Substitutions in a nanobody designed against a Campylobacter PemK/MazF toxin

The target is a PemK/MazF family toxin from a type II toxin-antitoxin system of Campylobacter upsaliensis.

Target sequence: MILTRQGEIWLVNFYPSVGSEIQKLRPAVIVDDDSLATKMQNIRFIIPITSWRDKFDKHKAFIKIDSNQANGLSNTSAFSIKQAKYASLTRFHKKIGFVEQDLIIKLHERFIYFLNPYLKIVDSRFN

Starting nanobody, numbered sequentially along the chain: DVQLQASGGGSVQAGGSLRLSCVASQNISSFWYMGWYRQVPGSQRERVALILGRVTDYAGSVEGRFTISRDNAKNSIYLQMNNLKPEDSAVYYCRASDDGDYWGQGTQVTVSS

Predicted complex (target, then binder):
């Protein structure tokens, strides 16, 4: 059983075939709460990461992230918010880095925007 | 329109070494990862080694003997293969992946006992 934490970036297998030698691996960030995740579920909620493209600028479905040593990304990238999904831990291949909590909060806010743009996240650190 | 050119294959005696090269037609920092795969006739293509940023990953059968590396200035990745065994004989393919998925033409490695 692999240990996973919110904010970690993993290479995740998005290919439908189980047991295939040719897997389509994509980077993705874990965004669900660690305390609510249970070993009996064996799933985590992830947001896939793609290479940055200029057409993503000002597009609400994408959040830009520059590569650095902590996140392990090769290039300037984008979180693809509308492709968020649950994935089985059996699809998690290798951890490559992590992102900080402030970015995770931004990802949560943007995901909530697509579910219901009238909802407001209140950050208790600033009440 | 991404092109990958693999080279460096050949014939070698068991215990020998070879170095494979793969040159990309674009800046390799734009890919999520690159890597080497191999295929023997009648089998599926299998992962040998991957490189993404500072992270490398190896198949268990080659760990400790093979080393993947990257040279961004030359838009190239390499596979140093040491202590080669007859079971390493295969066609080796270079792969680069982002939203798309790109493969080189392959280079033959033959290891004689």
């Amino acid at each position: 059983m692999i240990l996973t934490r919110q904010g970690e970036i993993w290479l995740v297998n998005f290919y439908p075939s189980v047991g295939s030698e040719i897997q389509k691996l994509r980077p993705a960030v874990i965004v669900d709460d660690d305390s609510l995740a249970t070993k009996m579920q064996n799933i985590r909620f992830i947001i896939p990461i793609t290479s940055w493209r200029d057409k993503f600028d000002k597009h609400k479905a994408f959040i830009k992230i520059d590569s650095n040593q902590a996140n392990g990304l090769s290039n300037t990238s984008a979180f693809s918010i509308k492709q968020a999904k649950y994935a089985s831990l059996t699809r998690f291949h290798k951890k490559i880095g992590f992102v900080e909590q402030d970015l995770i909060i931004k990802l949560h806010e943007r995901f909530i925007y697509f579910l219901n743009p009238y909802l407001k996240i209140v950050d208790s650190r600033f009440n | 329109d991404v092109q990958l050119q693999a080279s460096g294959g050949g014939s070698v005696q068991a215990g020998g070494s070879l170095r494979l090269s793969c040159v990309a037609s674009q800046n390799i920092s734009s890919f999520w990862y690159m890597g080497w795969y191999r295929q023997v006739p009648g089998s599926q293509r299998e992962r040998v080694a991957l490189i993404l940023g500072r992270v490398t990953d190896y198949a268990g059968s080659v760990e400790g003997r093979f080393t993947i590396s990257r040279d961004n200035a030359k838009n190239s990745i390499y596979l140093q293969m040491n202590n080669l065994k007859p079971e390493d004989s295969a066609v080796y393919y270079c792969r680069a992946s982002d939203d798309g998925d790109y493969w080189g033409q392959g280079t033959q490695v033959t290891v004689s006992s």

All structures and effects on binding described here were predicted by computer, not measured at the bench.

1. D57G. In CDR2 of the starting design, the first baseline, Asp57 hydrogen-bonded to the toxin's His93, formed a salt bridge with Lys94 and packed against both. The mutant ranked far lower, and no reliable complex was predicted. Glycine has no side chain, so the likely cause was the loss of a carboxylate well matched to this basic patch.

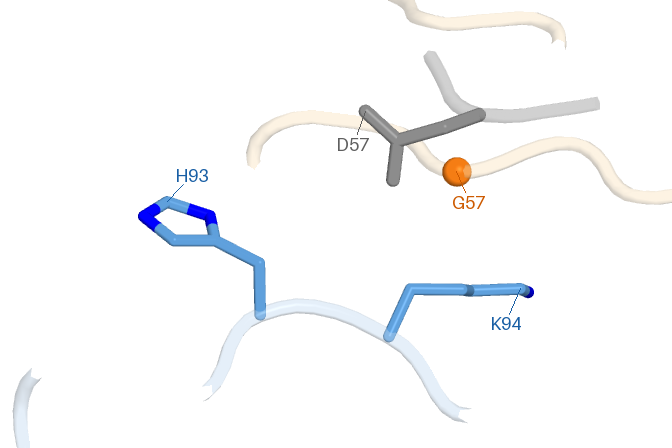
D57G beside toxin His93 and Lys94, with the old side chain in gray, the new residue in orange and the toxin's residues in blue. Dashes in these pictures mark polar contacts in a single prediction; a bond that most other predictions lack is treated as absent in the text.

2. S30D. Ser30 in CDR1 used its backbone to hydrogen-bond to the toxin's Ser51 and Asn75. This substitution was expected to reduce affinity, and the binding mode became uncertain. Aspartate has the same backbone groups, so the old contacts did not explain the result, although a negative charge may have been unwelcome here.

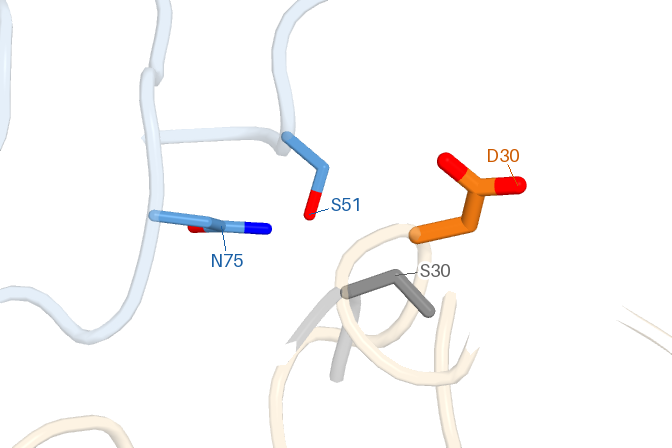
S30D with toxin Ser51 and Asn75.

3. Y33M. Tyr33 in CDR1 lay against the toxin's Leu25 and hydrogen-bonded to its backbone. The mutant ranked lower and had no dependable pose. Methionine can supply hydrophobic contact, but it lacks the hydroxyl that probably held the tyrosine in register with this toxin loop.

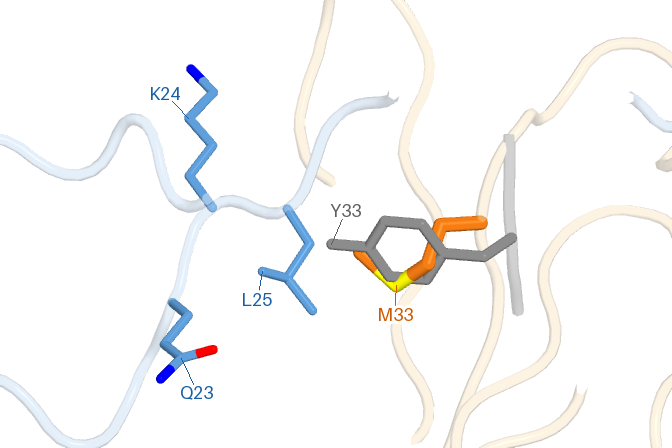
Y33M near toxin Gln23, Lys24 and Leu25.

4. S30R/D57E/D99E. Ser30 bonded through its backbone to the toxin's Ser51 and Asn75, and Asp57 engaged His93 and Lys94. Asp99 in CDR3 hydrogen-bonded to the toxin's Thr50 and formed a salt bridge with Arg53. The combination ranked higher and became the baseline. Glu99 gave up the salt bridge but kept Thr50, reached both the side chain and backbone of Ser51, and bonded through its own backbone to Lys24. Arg30 retained only the Asn75 bond, and Glu57 held His93 but let go of Lys94. Elsewhere, the nanobody's Ser29 switched from Asn75 to Ser74, Val55 left Ile96, and Thr56 lost its backbone bond to Lys94. Glutamate's longer reach at position 99 was a plausible source of the gain, but none of the three substitutions was isolated.

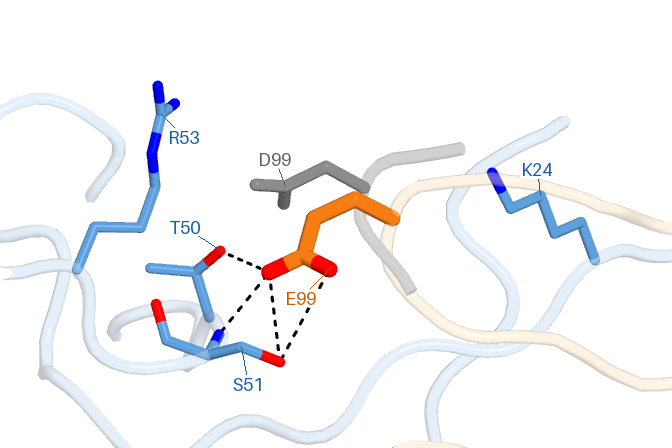
D99E with toxin Lys24, Thr50, Ser51 and Arg53.

5. R30Y/L52M. Arg30 made a backbone hydrogen bond to the toxin's Asn75, while Leu52 in CDR2 rested on the toxin's Leu11. A large reduction in affinity was predicted, with no trustworthy complex. The aromatic ring might have crowded CDR1, or the longer methionine might have fitted poorly against Leu11. The two effects could not be separated.

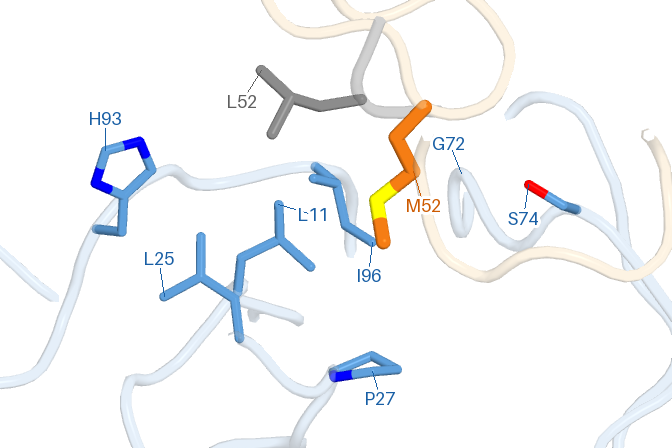
L52M with surrounding toxin residues, including Leu11, Leu25 and Ile96.

6. R30Y/W32Q/D101Q. Besides Arg30 with its bond to Asn75, this changed Trp32 in CDR1, which packed against the toxin's Arg26 and Pro27, and Asp101 in CDR3, which lay against the toxin's Lys24. The mutant ranked far lower and could not be placed with confidence. Glutamine offers neither the broad face that tryptophan presents to proline and arginine nor a charge to complement lysine. However, Tyr30 was shared with mutant 5 and could also have been responsible.

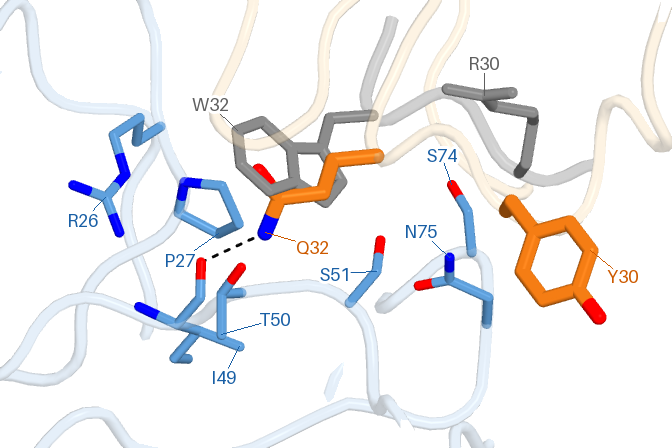
W32Q and R30Y near toxin Arg26, Pro27, Ser51 and Asn75.

7. F31W/L52I/S97L. Phe31 in CDR1 made a backbone hydrogen bond to the toxin's Ser74, Leu52 contacted Leu11, and Ser97 in CDR3 only grazed Lys24. Together the substitutions were expected to reduce affinity sharply, and no convincing pose emerged. Two of them added bulk and the third moved a branch closer to the backbone, so disturbed loop packing was a possible cause.

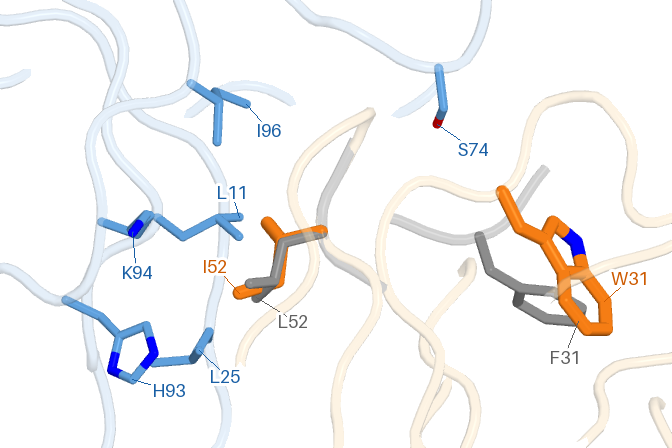
L52I and F31W, overlaid on the earlier design's pose, near toxin Leu11, Ser74 and Ile96.

8. Y33M/S97T. Tyr33 packed on the toxin's Leu25 and bonded to its backbone, while Ser97 sat at the edge of Lys24. The pair ranked below the baseline. Met33 kept the packing but lost the hydrogen bond, and Thr97 only brushed Leu25. The nanobody's Glu99 lost its bonds to Ser51, which Arg30 now engaged, while Ser29 moved back from Ser74 to Asn75 and Arg54 met Gly72. Together with mutant 3, this suggested that hydrophobic contact alone was not enough at position 33.

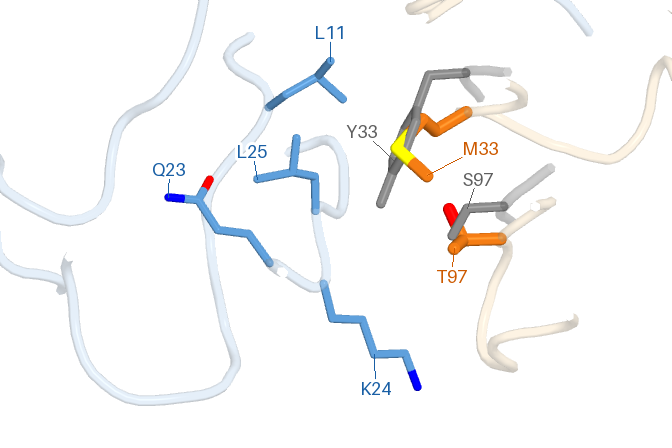
Y33M and S97T with toxin Leu11, Gln23, Lys24 and Leu25.

9. L52E/D98T. Leu52 packed against the toxin's Leu11, and Asp98 in CDR3 made only marginal contact with Lys24. This mutant ranked much lower, leaving the binding mode unresolved. Placing a carboxylate against a hydrophobic surface carries a desolvation cost, which made Glu52 the more obvious suspect, though Thr98 was not tested separately.

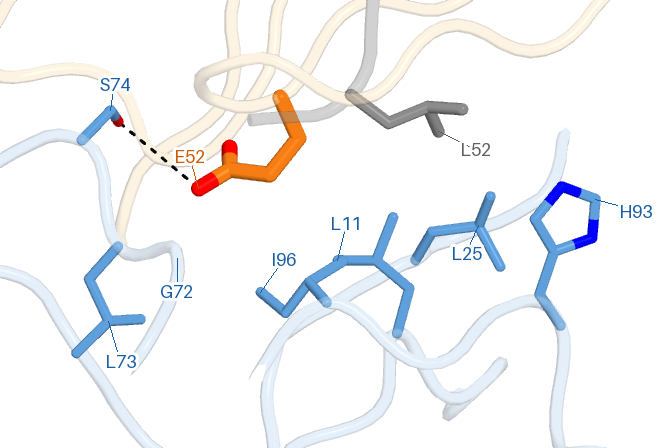
L52E among toxin residues including Leu11, Leu25, Leu73 and Ile96.

10. Y33H/G100S. Tyr33 provided packing and a hydrogen bond at the toxin's Leu25, and Gly100 in CDR3 lay just within reach of Lys24. Affinity was expected to fall. His33 still packed on Leu25 but made no hydrogen bond, probably because it was too short, and Ser100 remained peripheral. The nanobody's Glu99 also lost its bond to the Ser51 side chain, and Asp101 came off Lys24, hinting that CDR3 had shifted. Either substitution could have contributed.

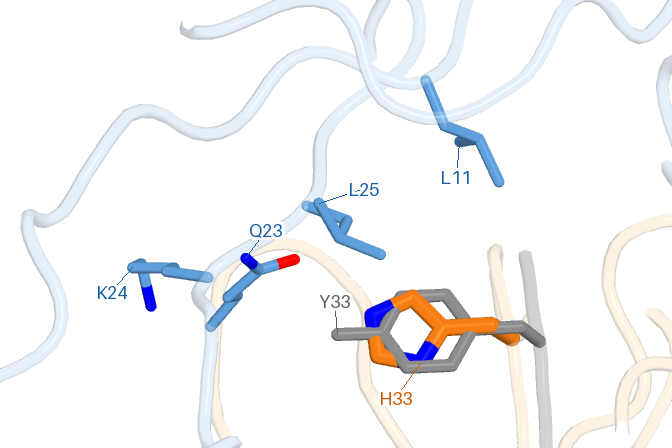
Y33H with toxin Leu11, Gln23, Lys24 and Leu25.

11. S29T/R30I/R95K. In CDR1, Ser29 and Arg30 bonded through their backbones to the toxin's Ser74 and Asn75, respectively. Arg95 in CDR3 hydrogen-bonded to the backbone of the toxin's Gln23. The mutant fell far down the ranking and gave no reliable pose. Adjacent beta-branched residues may have distorted CDR1, and lysine, despite keeping the charge, lacks arginine's reach and hydrogen-bond geometry.

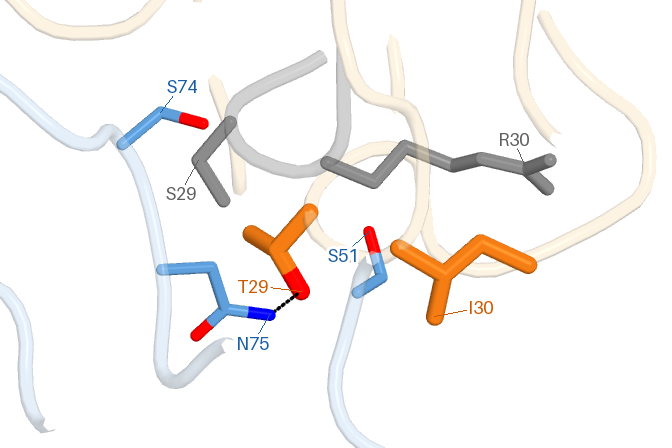
S29T and R30I beside toxin Ser51, Ser74 and Asn75.

12. S29N. The backbone of Ser29 hydrogen-bonded to the toxin's Ser74. With asparagine there, the design ranked lower. Asn29 only skimmed Ser74 and Asn75. The nanobody's Arg30 and Gly100 gained backbone bonds to Ser51 and Lys24, respectively, but Glu99 lost its bond to the Ser51 side chain and Asp101 no longer packed on Lys24. The larger residue seemed to have nudged the whole interface into a less favorable arrangement.

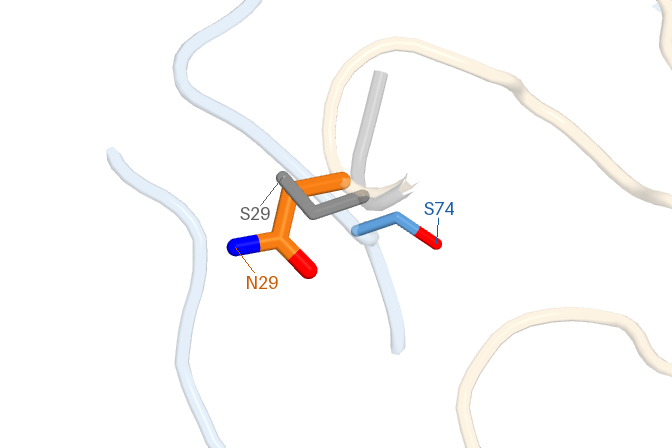
S29N next to toxin Ser74.

13. R54D/R95G/S97G. Arg54 in CDR2 lay against the toxin's Gln69, Arg95 bonded to the Gln23 backbone, and Ser97 hardly touched Lys24. These changes were expected to reduce affinity greatly, and the modelled complex was unreliable. They reversed a charge, removed a hydrogen-bonding side chain and probably loosened CDR3, so no single cause could be assigned.

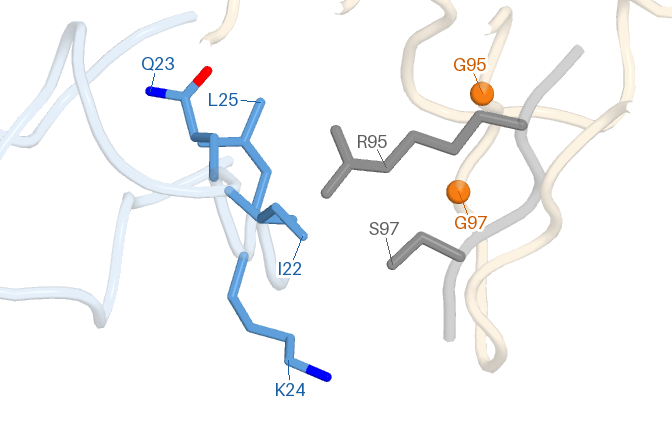
R95G and S97G along toxin Ile22, Gln23, Lys24 and Leu25.

14. G100Q. Gly100 had only a glancing contact with the toxin's Lys24. The mutant ranked far lower, with no credible pose. So slight a contact did not explain the size of the loss. Glycine may have allowed a CDR3 turn that positioned its neighbors Glu99 and Asp101, which would also fit the contacts lost with Ser100 in mutant 10.

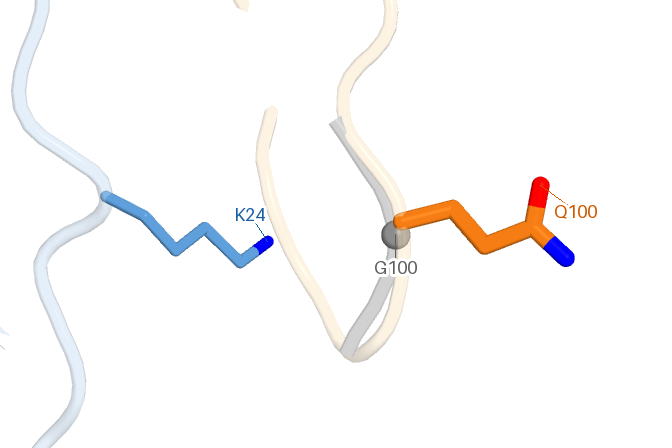
G100Q beside toxin Lys24.

15. D98N. Asp98 sat on the fringe of the interface, scarcely touching the toxin's Lys24. The substitution was expected to enhance affinity, and this mutant became the baseline. Asn98 made the same marginal contact, so the contacts offered no explanation. One possibility was that a neutral residue of similar shape eased repulsion within a loop that also carried Glu99 and Asp101.

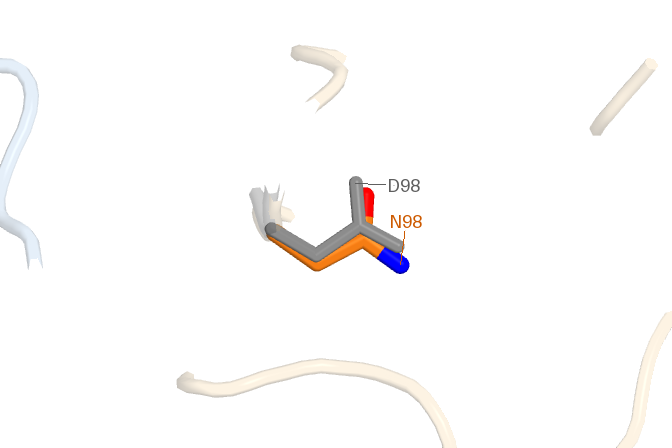
D98N, with no toxin residue close enough to be drawn.

16. E57D. Glu57 packed against the toxin's His93 and hydrogen-bonded to it. Restoring the original aspartate ranked lower. Asp57 kept the hydrogen bond but lost the packing, and it did not recover the salt bridge with Lys94. The nanobody's Thr56 regained its backbone bond to Lys94, while framework Tyr37 lost contact with the toxin's Ile22. In this setting, the shorter side chain apparently covered His93 less well.

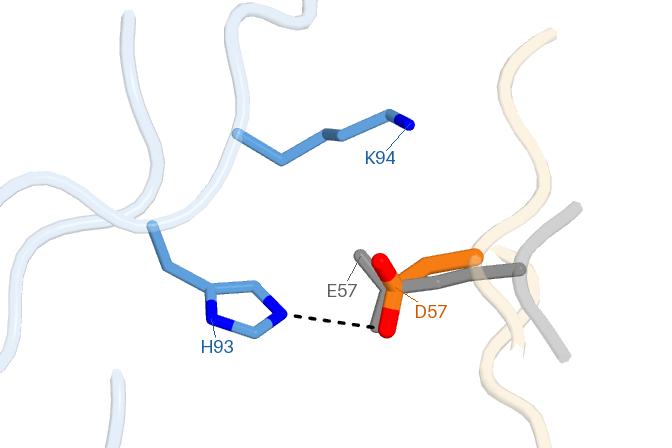
E57D with toxin His93 and Lys94.

17. F31V/E99A. Phe31 bonded through its backbone to the toxin's Ser74, and Glu99 made hydrogen bonds to Lys24, Thr50 and Ser51. A steep drop in affinity was predicted, and the pose was indeterminate. Alanine cannot make the side-chain bonds to Thr50 and Ser51, which was a likely cause, although losing the phenyl ring could also have destabilized CDR1.

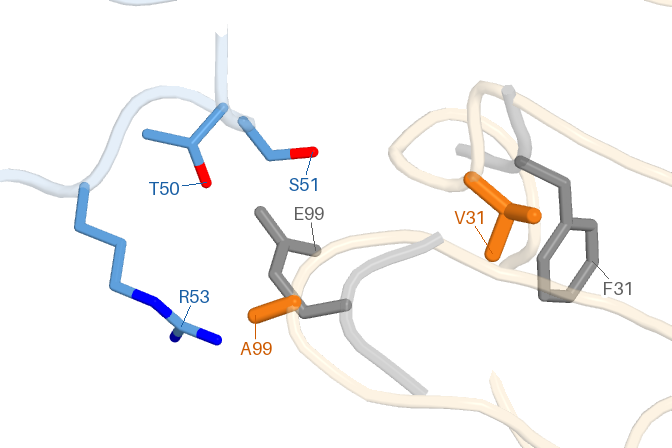
E99A and F31V, shown with toxin Thr50, Ser51 and Arg53.

18. L52A/E57D. Leu52 rested on the toxin's Leu11, and Glu57 packed on and hydrogen-bonded to His93. The pair ranked higher and became the baseline. Ala52 only lightly touched Leu11 and Ile96, but the nanobody's Leu50 now packed on Leu11 and Val55 returned to Ile96. Asp57 kept the His93 hydrogen bond and recovered both packing and the salt bridge with Lys94. Since E57D alone had ranked lower on the same baseline, Ala52 made the difference, at least alongside aspartate. The smaller side chain probably let CDR2 settle against the toxin, bringing the short carboxylate within range of Lys94.

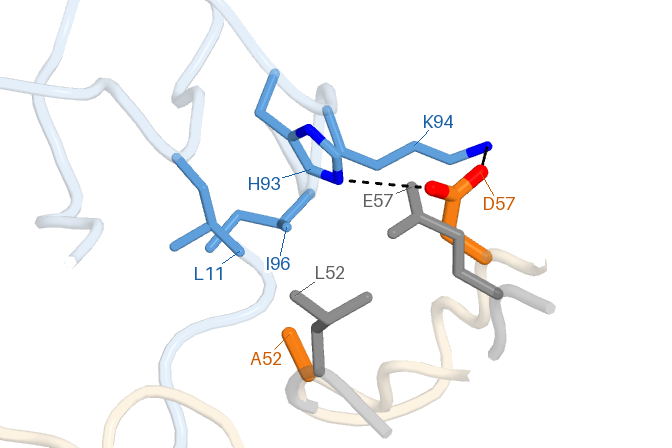
E57D and L52A with toxin Leu11, His93, Lys94 and Ile96.

Mutant 18 was the best design overall. It carried S30R/L52A/D98N/D99E relative to the start, ranked far above it and had a confidently predicted interface.

Its sequence: DVQLQASGGGSVQAGGSLRLSCVASQNISRFWYMGWYRQVPGSQRERVALIAGRVTDYAGSVEGRFTISRDNAKNSIYLQMNNLKPEDSAVYYCRASNEGDYWGQGTQVTVSS

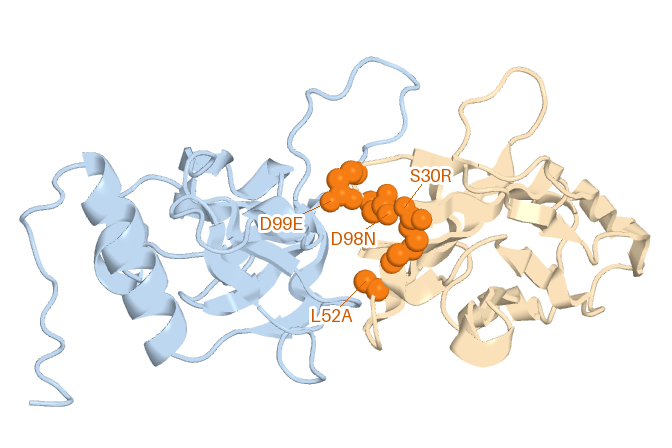
The whole final complex, with the toxin in pale blue, the nanobody in pale orange and the side chains that differ from the start as orange spheres.

Against this toxin, the predictions favored an acidic residue at nanobody position 57, facing His93 and Lys94. Glutamate did better alongside Leu52, but aspartate with a small Ala52 did best, leaving Leu50 and Val55 to cover the toxin's hydrophobic Leu11 and Ile96. They also favored Tyr33, which both packed on the toxin's Leu25 and bonded to its backbone, and a small serine at position 29 near Ser74. In CDR3, the preferred pattern was a neutral Asn98, a Glu99 long enough to reach the toxin's Thr50 and Ser51, and Gly100.

The best model also kept Trp32 on the toxin's Arg26 and Pro27, Arg95 bonded to the Gln23 backbone, and Asp101 against Lys24, although these positions were only changed in combinations. Framework residues contributed too, with Arg45 and Trp103 on the toxin's Ile22 and Arg47 on His93. Arg30 was carried along without clear evidence of a benefit of its own.

The clearest things to avoid, by these predictions, were glycine at 57, aspartate at 30, asparagine at 29, glutamine at 100 and replacements for Tyr33 that lost its hydrogen bond. Methionine, isoleucine and glutamate at 52 appeared only in combinations that ranked far lower, so the case against them was weaker.